Scientist: Which surface of the target, a DUF4355 domain-containing protein from Bacillales, does this minibinder cover?

The target sequence is: MENENQNQSQENQEQTQNEGVEKVEMTKADLEKLLQSEGDKRVTSAMQKAQAKWEAEFKQKLEAEKSEAEKLAKMSEEEKMKAELEKEKAKFEEERKQFMIERLELETVKQLSSLELPTEFAKFVLGADAESTKANIDTFAGQWQKAIETAVDKKLQGHTPKASNGNVNAMTKQEFLNKPYNERLAIMNNNPDLYKQIMG

The starting binder is: MEELFKAAEKVFKQLEKIAKKTKDPELFEALFSVLFDLLEKRLMKELKKLEKEGIKNAEEFRKKYEKFLKKFRKKFKKFFKELKS

The two are predicted to dock like this:
Amino acid sequence: MENENQNQSQENQEQTQNEGVEKVEMTKADLEKLLQSEGDKRVTSAMQKAQAKWEAEFKQKLEAEKSEAEKLAKMSEEEKMKAELEKEKAKFEEERKQFMIERLELETVKQLSSLELPTEFAKFVLGADAESTKANIDTFAGQWQKAIETAVDKKLQGHTPKASNGNVNAMTKQEFLNKPYNERLAIMNNNPDLYKQIMG
Amino acid sequence: MEELFKAAEKVFKQLEKIAKKTKDPELFEALFSVLFDLLEKRLMKELKKLEKEGIKNAEEFRKKYEKFLKKFRKKFKKFFKELKS
Repeated sequence: MENENQNQSQENQEQTQNEGVEKVEMTKADLEKLLQSEGDKRVTSAMQKAQAKWEAEFKQKLEAEKSEAEKLAKMSEEEKMKAELEKEKAKFEEERKQFMIERLELETVKQLSSLELPTEFAKFVLGADAESTKANIDTFAGQWQKAIETAVDKKLQGHTPKASNGNVNAMTKQEFLNKPYNERLAIMNNNPDLYKQIMG
Repeated sequence: MEELFKAAEKVFKQLEKIAKKTKDPELFEALFSVLFDLLEKRLMKELKKLEKEGIKNAEEFRKKYEKFLKKFRKKFKKFFKELKS
């Protein structure tokens, strides 16, 4: 029917999976008050996990800033200049990295255009370098052509489902969610009982 | 993340142009499925990257991308229905 179950499952599962790692830092009274005010153990657990994660990150950042400040205060003048130089080098290298990414994207647009593919897909086919990007473009070109052929086949043969529905007995929820969207739609439309069984 | 959403909207506009010229709902659906699959994969890759780097906004990113995907599916359904009318 719609993908609301998909969105709800993925979002809630990630929040719920962090439950087992978290230890409550609040007092018992504070914890009980929070649970009572919200009336939902899931929401309370997610809030506790988020707070614990934020506190760990904050402590790590604070310790790093404190350590850097103490180091600079004790460093000789030469060491301070070297630290500033390294900081400027890191900035320059980050800017160069961003420029290289932008250049790679422009080359990607050119390649997509030469293949008469929508250049708006450039950001979706970018890889880590030119070689991986070329491979992604080739894969995308194949996916694009297959989509066109699939649409033509549907018009010529009507709307008969493909044989892929024959393997539905072994399909798990994870396996279903990993399928391309078009295949998920086909299962939802052609075999709603299976879809309900998979999603629950 | 905002750049990926803008890119997805631009691609969708191109798919609409193709669909209007061809007047072919099946083609539009097939091409949208390519876009949707690529968008899902890219957004999940970004989410995993944010989680591994310890960026505090990973949960906020996930909420935004799920909201965008839901809205995006609604736009597809609306236009698909218009093509079939």

Colleague: A mostly helical patch with aromatic F121, F124, F140 and W144 and charged E120, K123, K154 and K155, plus a stretch around Y181. The three-helix binder has 85 residues, so higher numbers are the target's, and lower ones are the binder's unless I say otherwise. All structures and binding effects here are computed, not measured.

Scientist: What do you predict for L15->V, D24->N and F32->M together?

Colleague: Probably much weaker engagement. The shorter valine no longer reaches target W144, neutral asparagine gives up the loop's salt bridge to K155, and methionine loses the contact F32 makes with Y181. The binder shifts, and the starting design stays.

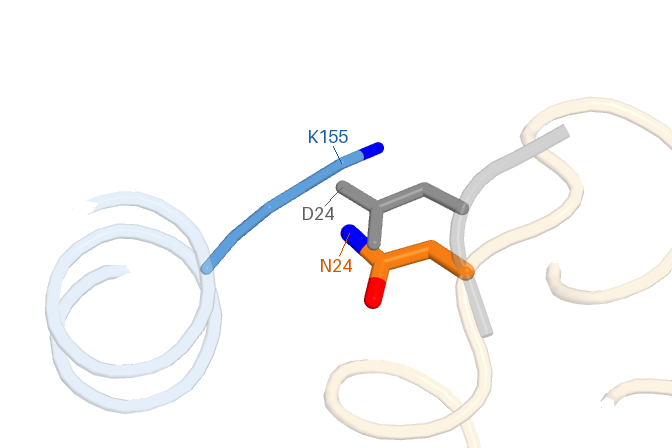
D24->N beside target K155, with the old side chain gray, the new one orange and the target blue. Dashes in these pictures mark polar contacts in a single prediction; some don't hold up in repeat predictions, and the text doesn't count them.

Scientist: Does I18->T with R42->M leave binding unchanged?

Colleague: No, predicted binding goes down. Small, polar threonine loses the contact with target W144. Methionine still lies against F124 but cannot make arginine's hydrogen bonds to the backbone of K123, F124 and L126. Either loss could matter, and neither swap is kept.

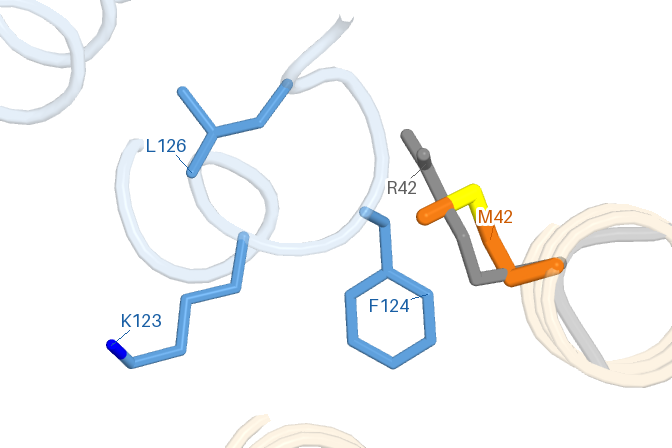
R42->M with target K123, F124 and L126, the old binder overlaid on the new pose.

Scientist: Do V11->M and L35->A push affinity up or down?

Colleague: Up, by prediction, making this the best design so far. In helix 1, position 11 trades target E120 and F121 for F121 and F124. In helix 2, alanine keeps F121 but releases F124. The binder shifts, perhaps because flexible methionine fills room the leucine vacates, though neither swap is tested alone.

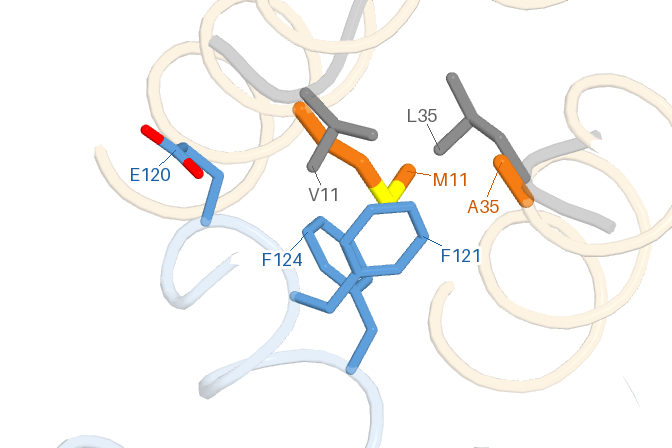
V11->M and L35->A with target E120, F121 and F124.

Scientist: Building on that, what should Q14->V, K21->M and E29->Q do?

Colleague: Probably little to engagement, so they are not kept. Valine touches target P118 and E120 as glutamine does, while positions 21 and 29 have no lasting contact before or after. Binder L15 loses F121 without evident cost.

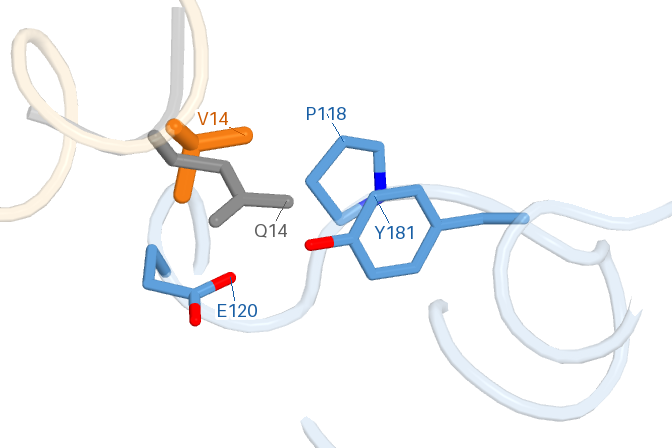
Q14->V with target P118, E120 and Y181, the old binder overlaid on the new pose.

Scientist: Is binding the same after L31->V, V34->P and R62->E?

Colleague: No, predicted binding falls sharply, and the mutant cannot be placed reliably. Beforehand, L31 meets target W144, V34 meets F140 and Q143, and R62 has no stable contact. Proline may disrupt helix 2, since it lacks a backbone hydrogen-bond donor, and valine may fall short of W144.

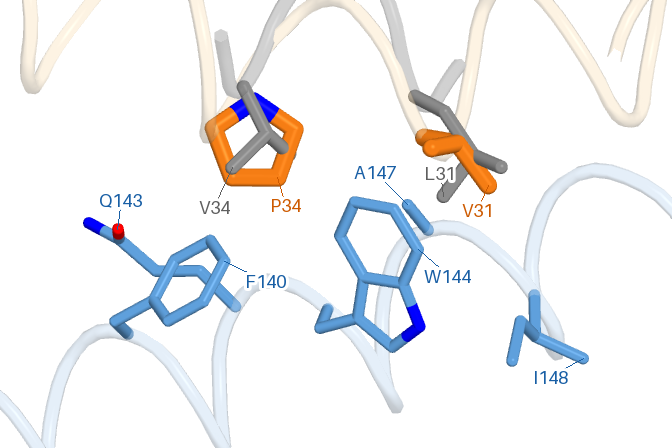
V34->P and L31->V on the earlier pose, with target F140, Q143, W144, A147 and I148.

Scientist: Which way do A30->K and E40->N move affinity?

Colleague: Down, in the prediction. Lysine keeps alanine's contact with target A147 and adds T150, but sits near K154, where like charges may repel. Position 40, previously free, only grazes target A50. The shifted binder gains contacts elsewhere, apparently too little to compensate.

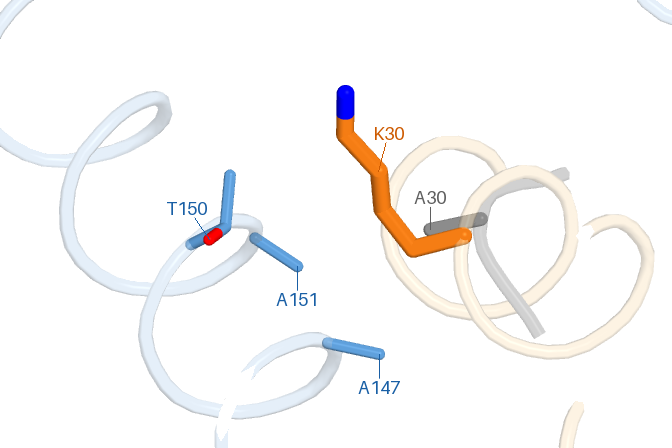
A30->K with target A147, T150 and A151, the old binder overlaid on the new pose.

Scientist: Predict the effect of A7->E, E26->V and L38->M.

Colleague: Probably far weaker engagement, which the local contacts don't explain. Glutamate adds a salt bridge to target K123, valine retains A151 and K154, and methionine adds F124 to F121 and F140. The binder does shift, however, separating its Q14 from P118 and its L39 from F124.

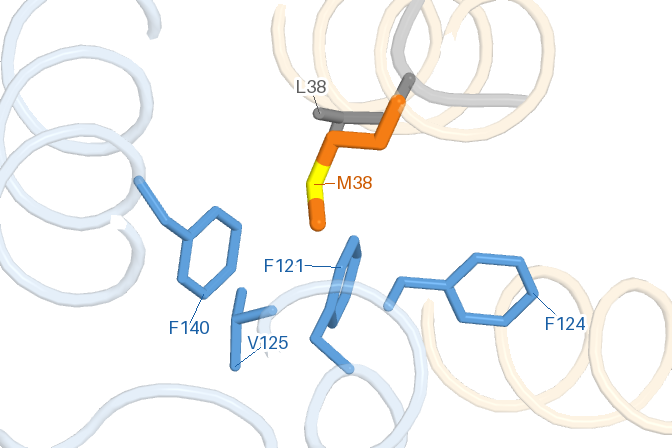
L38->M with target F121, F124, V125 and F140, the old binder overlaid on the new pose.

Scientist: Do L15->Y, D24->Q and R42->H leave binding as it is?

Colleague: No, computed binding drops steeply, with no trustworthy pose. The original residues meet target F121 and W144, K155, and F124, respectively. Tyrosine may be too bulky beside those rings, and glutamine cannot replace aspartate's salt bridge. Histidine's part is unclear.

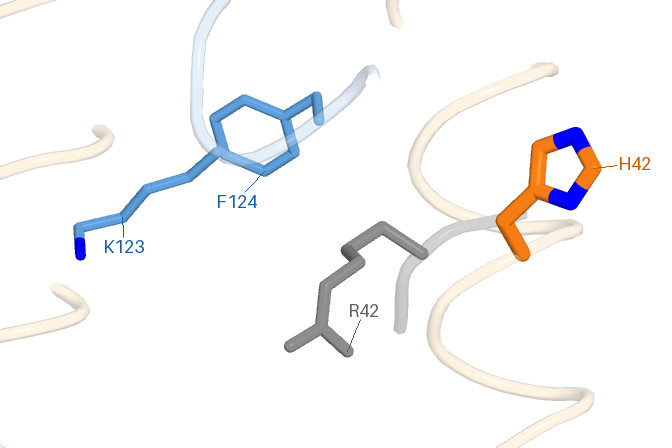
R42->H on the earlier pose, with target K123 and F124.

Scientist: Would M11->P, K17->E and R42->Q raise or lower affinity?

Colleague: They are predicted to lower it. Proline keeps target F121 and F124 and adds E120, glutamine gains hydrogen bonds to the backbone of F124 and L126, and position 17 stays uninvolved. Yet binder L15 loses F121, and D24 no longer nestles against K155. Proline may strain helix 1.

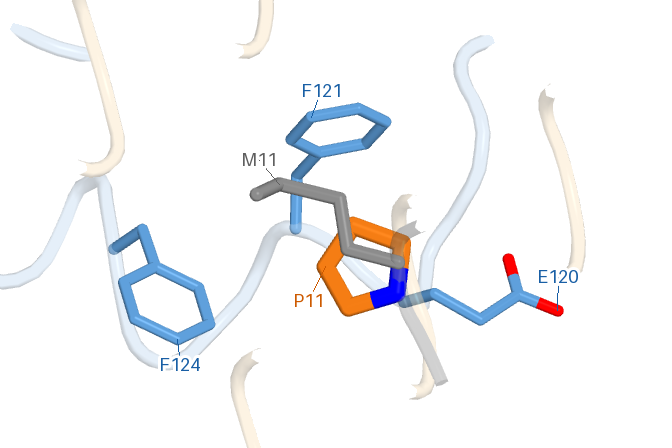
M11->P with target E120, F121 and F124, the old binder overlaid on the new pose.

Scientist: What follows from Q14->M, E26->K and A35->L?

Colleague: Probably much weaker engagement, and the new contacts are uncertain. Q14 normally rests on target P118 and E120, E26 on A151 and K154, and A35 on F121. Lysine may repel K154, while restoring leucine could crowd the binder's own M11.

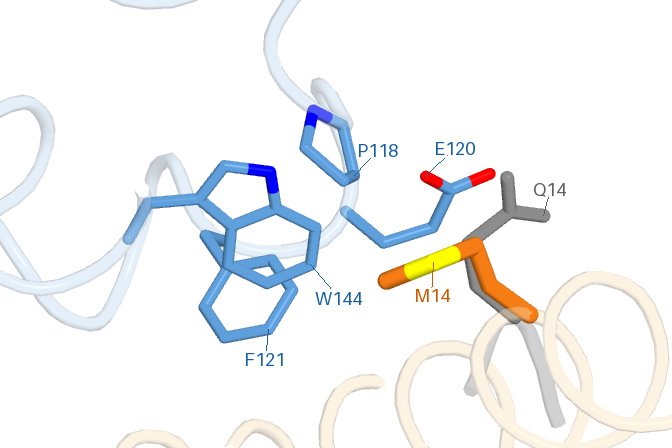
Q14->M on the earlier pose, with target P118, E120, F121 and W144.

Scientist: Is binding unaffected by A8->K, L15->E and D24->S?

Colleague: No, it is predicted to fall a long way, leaving no dependable pose. A8 faces target F124, and L15 faces F121 and W144, so these swaps would likely bury charges on a greasy surface, at the cost of stripping away their water. Serine also removes the charge paired with K155.

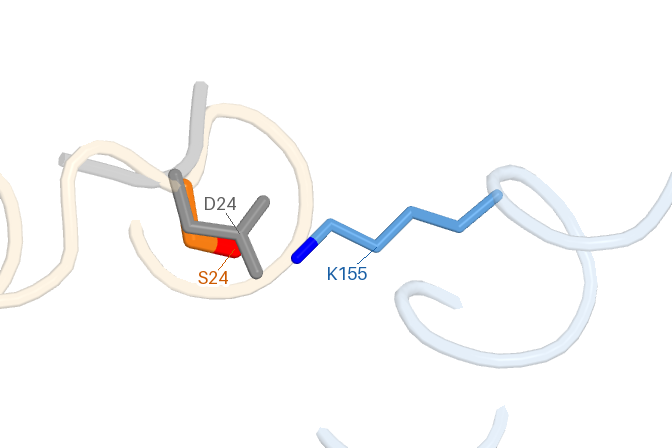
D24->S on the earlier pose, with target K155.

Scientist: In your view, do Q14->V and R42->M send affinity up or down?

Colleague: Neither, the prediction suggests. Despite a shift that parts binder L15 from F121, position 14 keeps target P118 and E120, and position 42 keeps F124. Here arginine has no hydrogen bonds to the target backbone to lose, which may be why methionine suffices. Neither swap is kept.

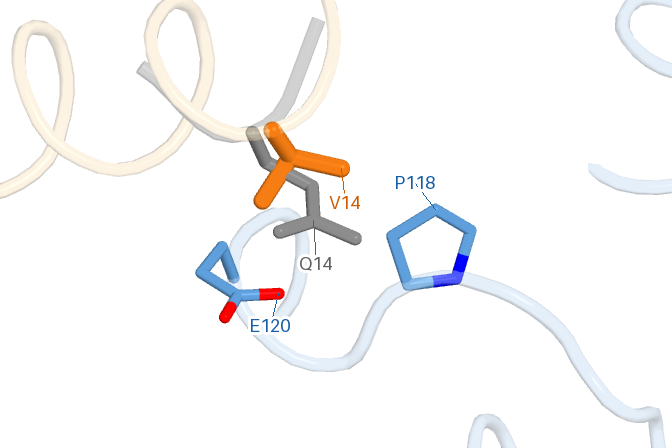
Q14->V with target P118 and E120, the old binder overlaid on the new pose.

Scientist: What do you expect from V34->I, M44->E and Y65->F?

Colleague: Probably stronger engagement, and this becomes the best design so far. Isoleucine keeps valine's contacts with target F140 and Q143, perhaps filling the space better. Binder E26 gains a salt bridge to K154 as D24 loses its own to K155. Positions 44 and 65 stay off the target but could contribute indirectly.

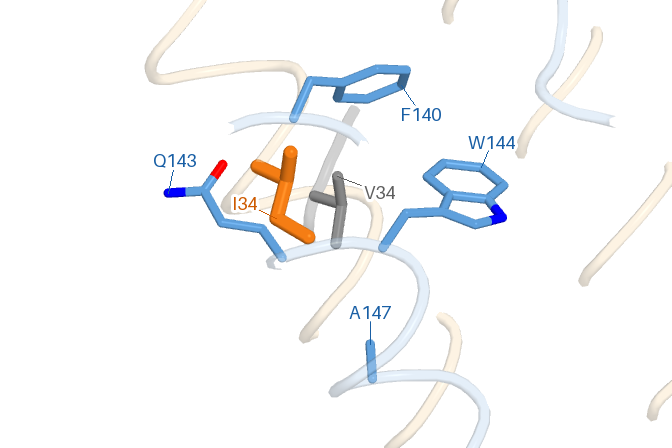
V34->I with target F140, Q143, W144 and A147.

Scientist: From there, do K10->R and A35->Q leave binding unchanged?

Colleague: No, modelled binding is far weaker, without a reliable placement. K10 only brushes target E120, whereas A35 sits against F121. I suspect the larger, polar glutamine fits poorly beside that ring.

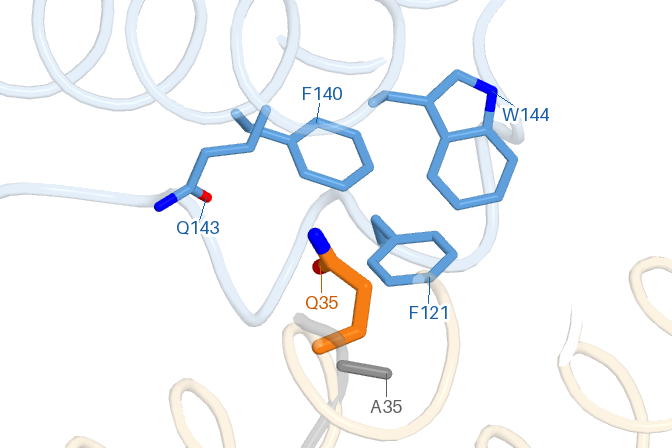
A35->Q on the earlier pose, with target F121, F140, Q143 and W144.

Scientist: Does affinity rise or fall with E26->K and L31->I?

Colleague: It is predicted to fall greatly, and no convincing pose emerges. Reversing the charge removes the salt bridge to target K154 and may cause repulsion. Isoleucine branches nearer the backbone than leucine, so it may also fit W144 less well.

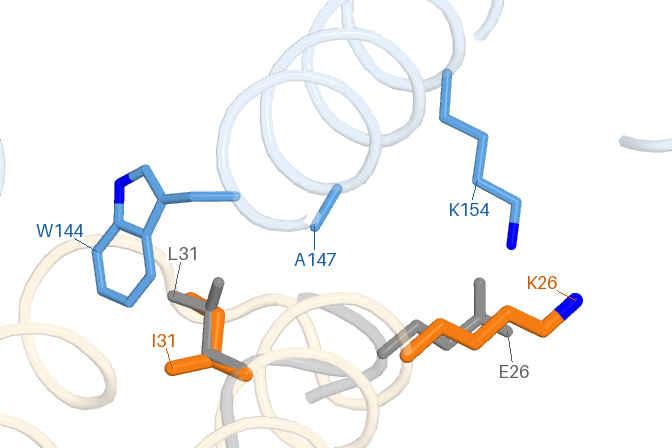
E26->K and L31->I on the earlier pose, with target W144, A147 and K154.

Scientist: How should T22->M, A30->K and R42->M affect engagement?

Colleague: They probably weaken it greatly. Beforehand, T22's backbone hydrogen-bonds to target K155, A30 skims A147, and R42 rests on F124. The mutant sits elsewhere: M22 meets target A69 and E70, K30 forms a salt bridge with target E65, and M42 meets target A50, K53, W54 and E57. Lysine may again be unwelcome near K154.

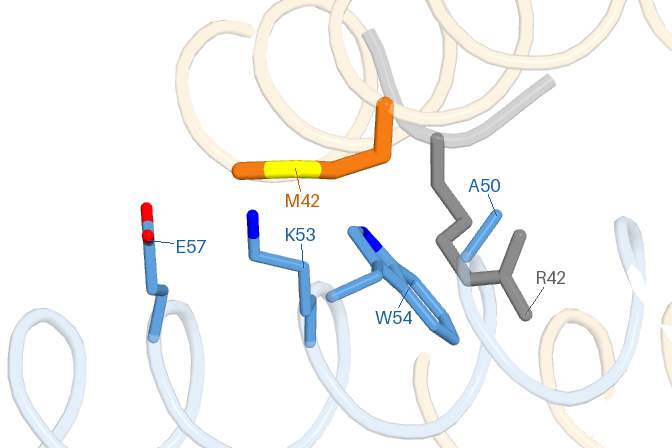
R42->M with target A50, K53, W54 and E57, the old binder overlaid on the new pose.

Scientist: Does binding stay level with Q14->V, K21->M and R42->M?

Colleague: Yes, it is predicted to be about the same, so the best design so far stands. Valine preserves contact with target P118 and E120, M42 preserves F124, and position 21 remains free. Nonpolar contact seems enough at 14 and 42.

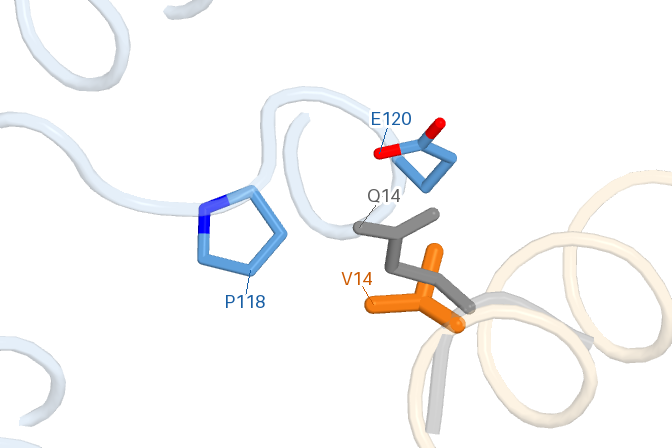
Q14->V with target P118 and E120.

Scientist: Where do I18->Q and L27->F take affinity, up or down?

Colleague: Far down, by prediction. Polar glutamine loses target W144, as threonine does at this position. Phenylalanine keeps leucine's contacts with A147, I148 and A151. The lost tryptophan contact is a plausible cause, though the bulkier ring could contribute.

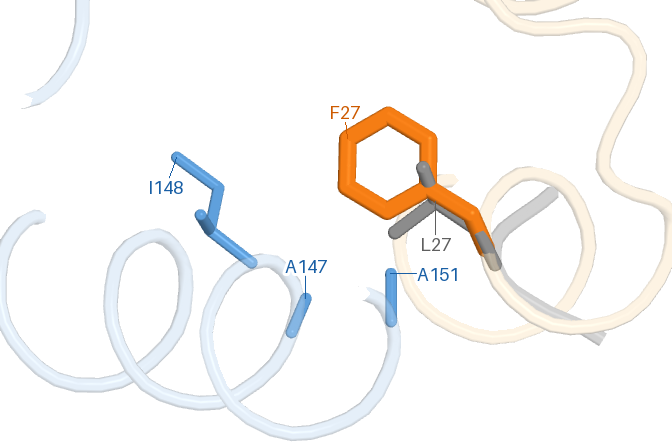
L27->F with target A147, I148 and A151.

Scientist: Which design is best overall?

Colleague: The one carrying V11->M, V34->I, L35->A, M44->E and Y65->F. It is predicted to bind far better than the start, with a confidently modelled interface.

Its sequence is: MEELFKAAEKMFKQLEKIAKKTKDPELFEALFSIAFDLLEKRLEKELKKLEKEGIKNAEEFRKKFEKFLKKFRKKFKKFFKELKS

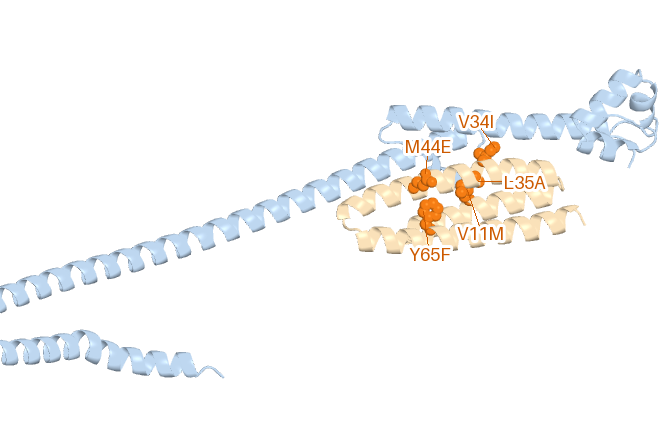
The final complex, with the target pale blue, the binder pale orange and side chains that differ from the start as orange spheres.

Scientist: So what does this target want from a binder?

Colleague: The predictions favor nonpolar side chains fitted to its aromatic patch: methionine at 11 against F121 and F124, paired with a small alanine at 35; L15, I18 and L31 around W144; and I34 and L38 against F140. Nearby, they favor L27 against I148, and acidic residues at 24 and 26 facing K155 and K154. Positions 14 and 42 tolerate valine and methionine in the improved designs.

They disfavor proline in the contacting helices, polar or charged replacements at 15, 18 and 35, and lysine at 26 or 30. Because the swaps come in groups, each of these preferences remains an inference.